This site on the YbjN domain-containing protein from Eubacteriales posed a mixed chemical problem. A binder had to cover a helical surface of aromatic and aliphatic side chains while accommodating neighbouring loops, whose charges and backbone polar groups are costly to take out of water.

Target sequence: MYIEDIAQVYEEEELNFATDEEEQRIRFKMNTKVSPDVSFTARIVNETTALFTTILPMNIPEAKRDAVALYLNRANWGLLLGNFEMDPNDGELCYRVAGCFEENEPLADEIVRRMTYVGFNMFDKYVPGVFAIVYGNKGPVEAYEEIEAAEREAQAE

Starting nanobody (VHH): EVQLVESGGGLVQPGGSLRLSCAASDYGFRIILMGWYRQAPGKGREFVAAIFINGIPLYADSVKGRFTISRDNSKNTVYLQMNSLRAEDTAVYYCAALFVGGGDELYWGQGTQVTVSS

Every structure and binding effect described here was computed, not measured. Numbering runs sequentially along each chain and follows no antibody scheme. At each step a script mutated the incumbent, the best nanobody so far, and mutations were carried forward only where stated.

## Step 1: F52L

In the binder's CDR2, F52 lay against target V34, P128 and F131. Leucine left predicted binding essentially unchanged. It lost V34 but still reached P128 and F131, suggesting that a smaller hydrophobe could do most of the ring's job.

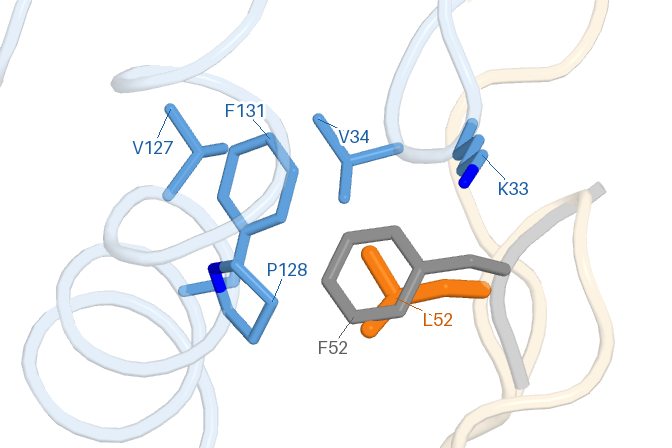
F52L, with the old side chain gray, the new one orange, and target residues including V34, P128 and F131 blue. Dashes in these pictures mark polar contacts in a single prediction; the discussion ignores those that don't recur across predictions.

## Step 2: D104G

D104 in CDR3 touched target P61 and hydrogen-bonded through its backbone to target Y135. Glycine improved predicted binding, and this variant became the incumbent. The Y135 bond survived, and new backbone-to-backbone bonds joined binder G101 to target P57, and binder G102 and G104 to target N59. Glycine's conformational freedom probably let the two loops align.

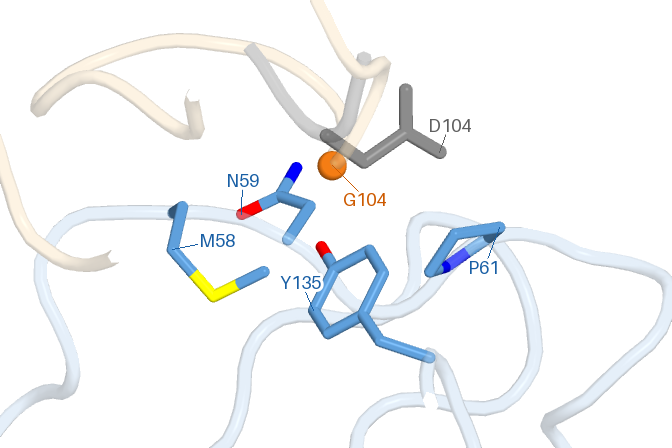
D104G beside target M58, N59, P61 and Y135.

## Step 3: G102S

Binder G102 paired with the backbone of target N59. With serine there, predicted binding was reduced. S102 made no lasting contact, and its neighbours G101 and G104 lost their bonds to the target loop, so in this background the side chain may have shifted the whole segment.

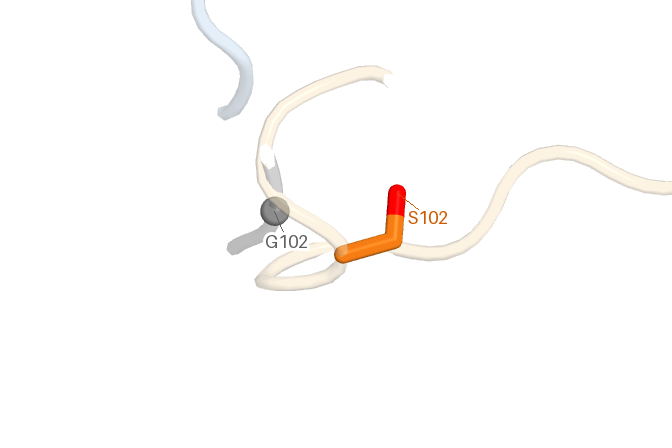
G102S, with no target residue near enough to draw.

## Step 4: I32Y+L33P+N54G

In CDR1, I32 touched target S35, M58 and F131, and L33 touched target Y135; N54 in CDR2 bonded to the backbone of target K33. The combination was predicted to destabilize the complex strongly. Y32 found no stable partner, P33 met F131 instead, and G54 bonded to K33 through its backbone. An oversized ring or a proline-distorted backbone could have been responsible.

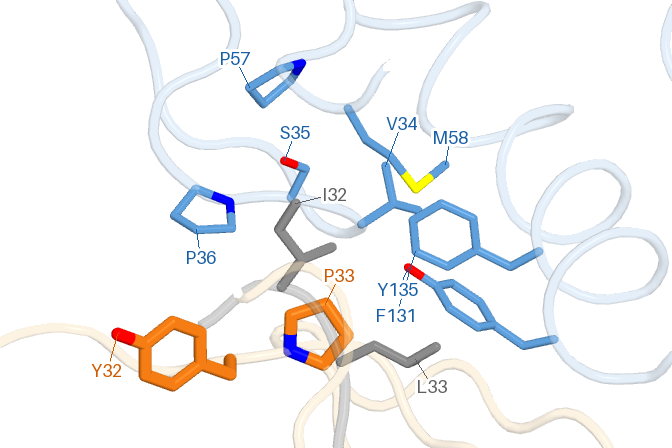
I32Y+L33P near target S35, M58, F131 and Y135.

## Step 5: R30P+I53S+N54G

Binder R30 formed a salt bridge with target D37 and, like binder I53, touched target P36; N54 bonded to target K33. Predicted binding improved, and all three mutations entered the incumbent. P30 kept P36 without the salt bridge, S53 only grazed the loop, and G54 paired backbones with K33. Binder L33, F52 and I56 gained target F131, V127 and P128, respectively. Smaller side chains perhaps allowed closer seating, though the credit could not be divided.

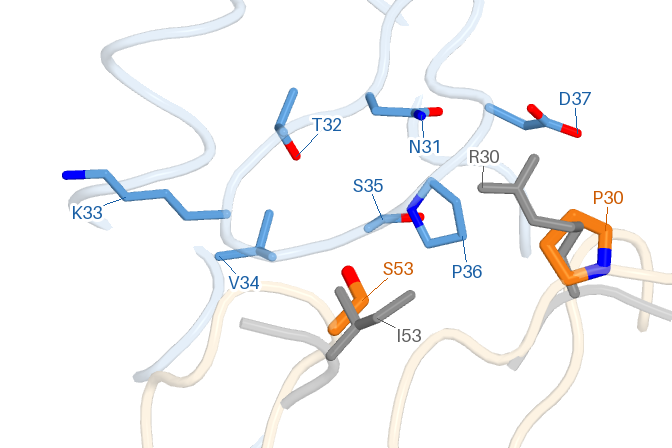
R30P+I53S along the target loop from N31 to D37.

## Step 6: P30R

This reversion replaced the CDR1 proline resting on target P36. It made no appreciable difference to predicted binding, although arginine restored the salt bridge to target D37. The charge pair presumably earned little more than it cost in desolvation and lost mobility.

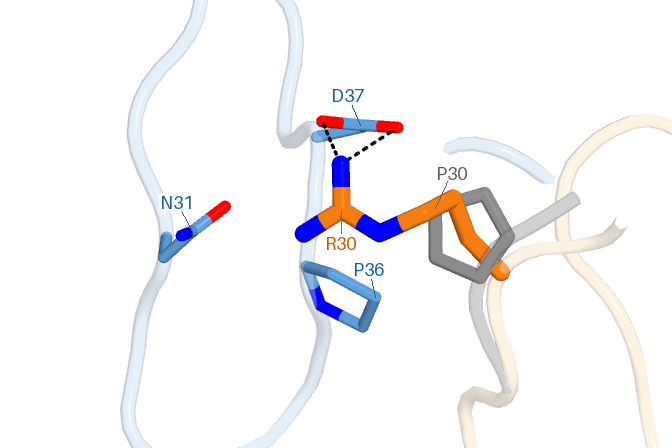
P30R with target N31, P36 and D37.

## Step 7: G103T

G103 in CDR3 only brushed target N59, I60 and P61. Predicted binding held level with threonine, which likewise skimmed N59 and P61. The position seemed to have spare room but little to grip.

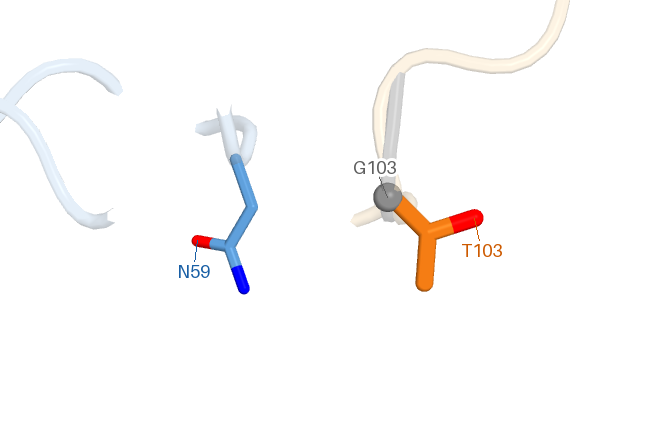
G103T beside target N59.

## Step 8: I32V+S53R+L106K

Binder I32 contacted target S35, M58 and F131, S53 lay loosely along target T32 to P36, and L106 covered target Y135. Predicted binding fell sharply. V32 lost M58, R53 and K106 hardly engaged, and binder G104 lost its bonds to target N59 and Y135. Replacing a hydrophobic neighbour of Y135 with a charge was one plausible cause.

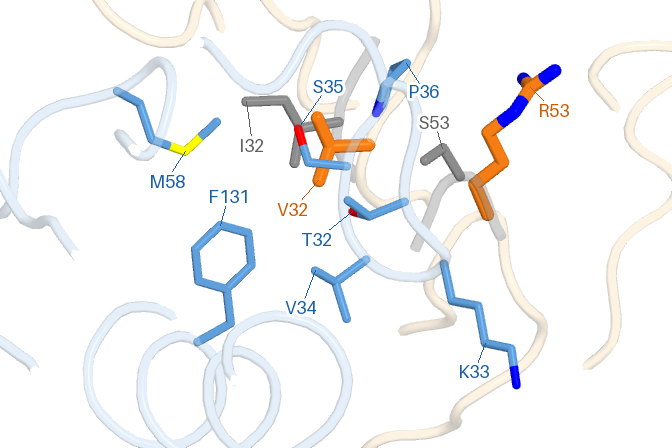
I32V+S53R near target K33, S35, P36, M58 and F131.

## Step 9: G103P

Proline replaced binder G103, at the fringe of target N59, I60 and P61. Predicted binding was about the same, as were those glancing contacts. The loop apparently did not need glycine's flexibility here.

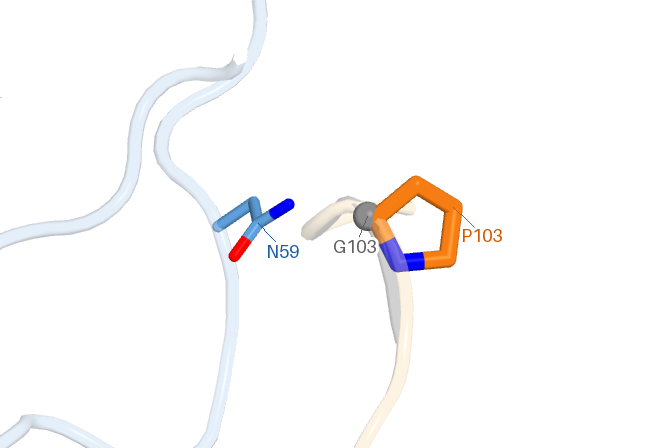
G103P beside target N59.

## Step 10: I32Q+F52Q+L58V

Binder I32, F52 and L58 converged on target F131, and the latter two also met target P128. The mutations were predicted to destabilize the complex severely. No reliable pose emerged, so new contacts could not be read, but stripping nonpolar surface from around F131 was a likely cause.

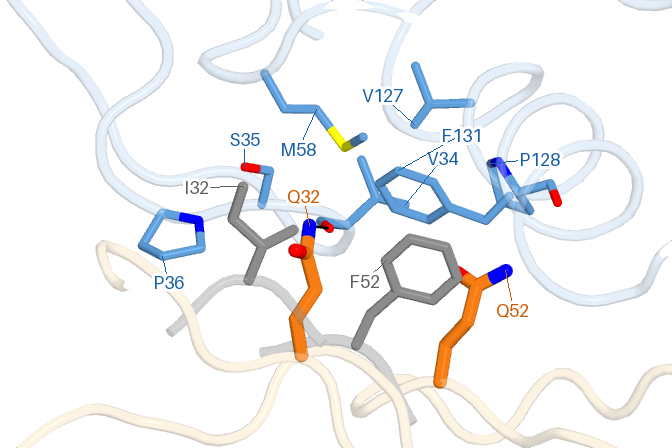
I32Q+F52Q with target V34, M58, P128 and F131.

## Step 11: L98V+G102S+G103T

In CDR3, L98 touched target M58, F131 and Y135, G102 bonded to target N59, and G103 sat at the edge. Predicted binding was effectively unchanged. V98 retained only Y135, T103 stayed peripheral, and S102 kept the N59 bond. The harm from G102S in step 3 therefore seemed to depend on the surrounding sequence.

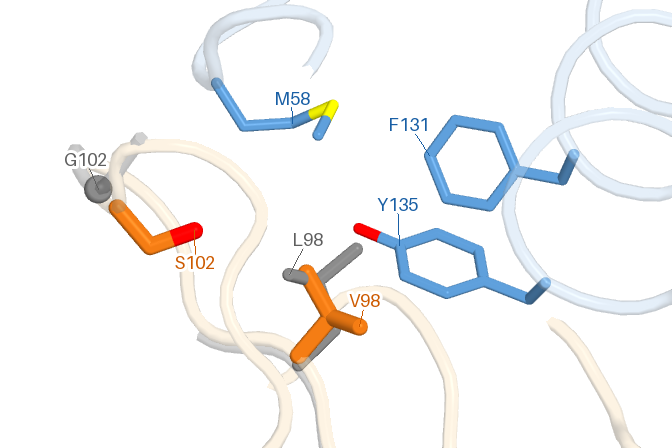
L98V+G102S with target M58, F131 and Y135.

## Step 12: L33R

Binder L33 lay against the rings of target F131 and Y135. Arginine alone greatly reduced predicted binding, and the nanobody could no longer be placed with confidence. This aromatic patch probably offered nothing to compensate a buried charge.

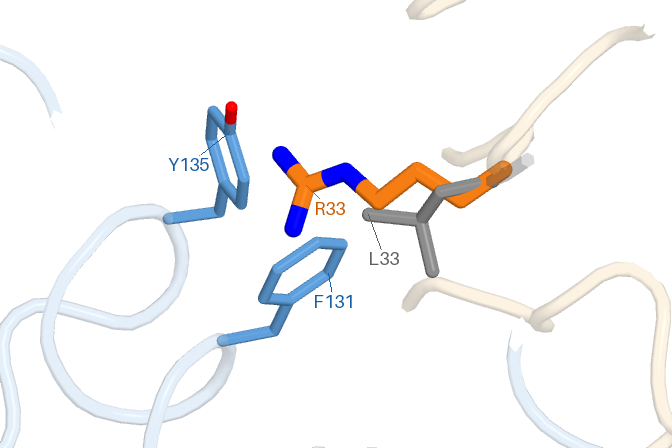
L33R laid onto the earlier design's pose, beside target F131 and Y135.

## Step 13: L33F+I56N+L98M

Binder L33 and L98 shared target F131 and Y135, L98 also reached target M58, and I56 spanned target K33 and P128. The set was predicted to destabilize the complex. F33 held both rings, but M98 kept only Y135 and N56 disengaged. Since a similar loss at position 98 was tolerated in step 11, suspicion fell on the polar N56 or the bulkier F33.

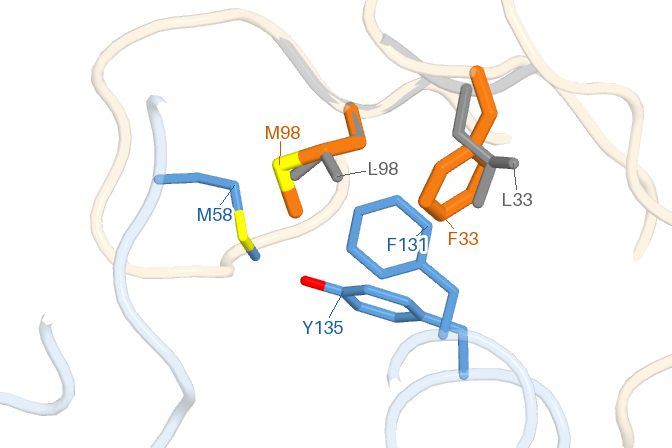
L33F+L98M against target M58, F131 and Y135.

## Step 14: G54Y+I56Y+G101L

Binder G54 and G101 paired with the backbones of target K33 and P57, respectively, while I56 touched target K33 and P128. A large drop in predicted binding followed. Y54 leaned on K33 without the hydrogen bond, and Y56 kept only P128. L101 retained its bond, but binder G104 let go of target N59. Added bulk may have disturbed backbone pairing at both target loops.

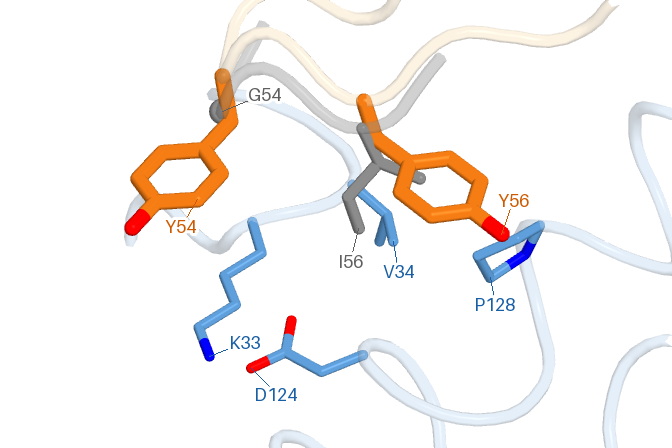
G54Y+I56Y near target K33, V34, D124 and P128.

## Step 15: G54A+I56V+L98N

Binder G54 bonded to target K33, I56 touched target K33 and P128, and L98 met target M58, F131 and Y135. Predicted binding was reduced. A54 lost the backbone bond, V56 no longer reached P128, and N98 traded its packing for a hydrogen bond to Y135, which apparently could not repay these losses.

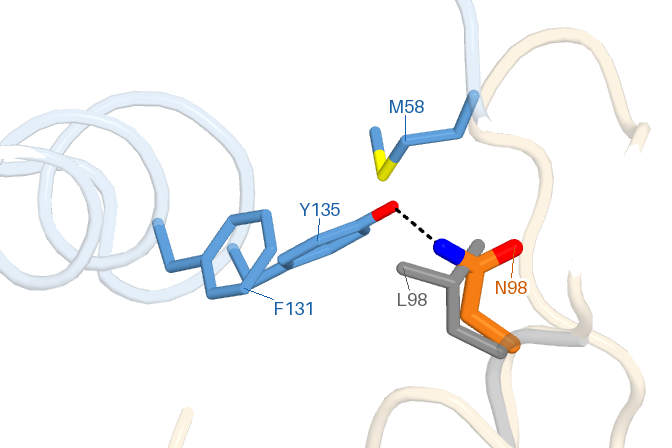
L98N with target M58, F131 and Y135.

## Step 16: I32Q+L98S+G103S

Binder I32 and L98 both contacted target M58 and F131, whereas G103 was peripheral. The variant had weaker predicted binding. Q32 hydrogen-bonded to target S35 and kept F131, S98 scarcely reached target Y135, and S103 remained marginal. Lost packing on M58 probably contributed, as may the broken bond between binder G104 and target N59.

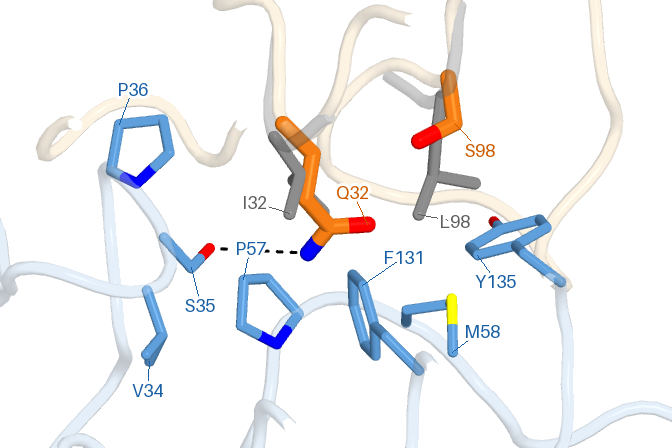
I32Q+L98S near target S35, M58, F131 and Y135.

## Step 17: I32L+S53Y+Y59K

Binder I32 touched target S35, M58 and F131, while S53 skirted target T32 to P36 and Y59 grazed target K138. Predicted binding stayed about level. L32 exchanged M58 for P36, Y53 hydrogen-bonded to target N31 and lay on S35 and P36, and K59 remained barely involved. Gains and losses may have cancelled.

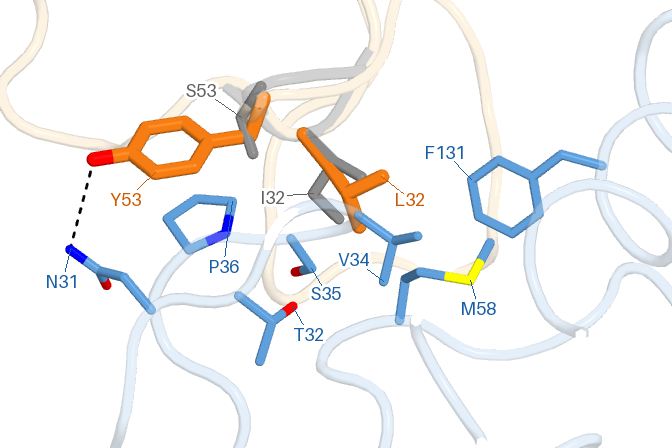
I32L+S53Y near target N31, S35, P36, M58 and F131.

## Step 18: L58M+G101V+G103W

Binder L58 covered target P128, F131 and A132, G101 bonded to target P57, and G103 hovered near target N59. Together the mutations were predicted to destabilize the complex. The methionine lost P128 and V101 lost the backbone bond, although W103 rested on N59. Leucine at 101 had kept that bond in step 14, so valine's branching or the nearby tryptophan may have displaced the loop.

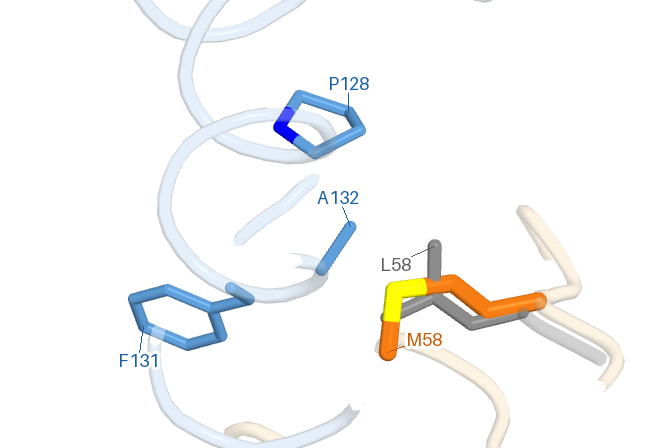
L58M against target P128, F131 and A132.

## What the target wants

The best design was the incumbent from step 5, carrying R30P+I53S+N54G+D104G, with predicted binding much improved over the start.

Final sequence: EVQLVESGGGLVQPGGSLRLSCAASDYGFPIILMGWYRQAPGKGREFVAAIFSGGIPLYADSVKGRFTISRDNSKNTVYLQMNSLRAEDTAVYYCAALFVGGGGELYWGQGTQVTVSS

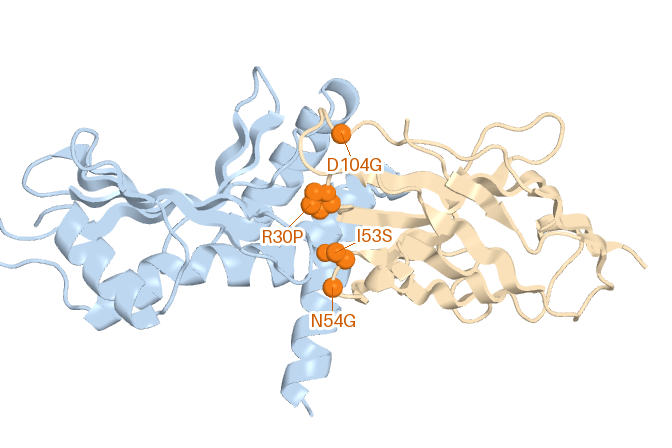
The final complex, target pale blue and binder pale orange, with side chains that differ from the start as orange spheres.

The predictions favored a nonpolar cover over target P128, F131 and Y135, supplied by binder I32, L33, F47, F52, I56, L58, L98 and L106, with framework Y37 bonding to the Y135 backbone. Some hydrophobic exchanges at 32, 52 and 98 were tolerated. Variants placing charged or polar side chains in this cover all fared worse, although only L33R was tested alone.

At the flanks, the predictions favored backbone pairing, with binder G54 against target K33, G101 against target P57, and G102 and G104 against target N59. Glycine was the safest choice at these positions, with the clearest evidence at 104, and bulky replacements at 54 and 101 appeared only in poorer variants. Binder positions 30, 53 and 103 accepted more variety, but neither a salt bridge at 30 nor extra contacts at 53 brought a predicted gain.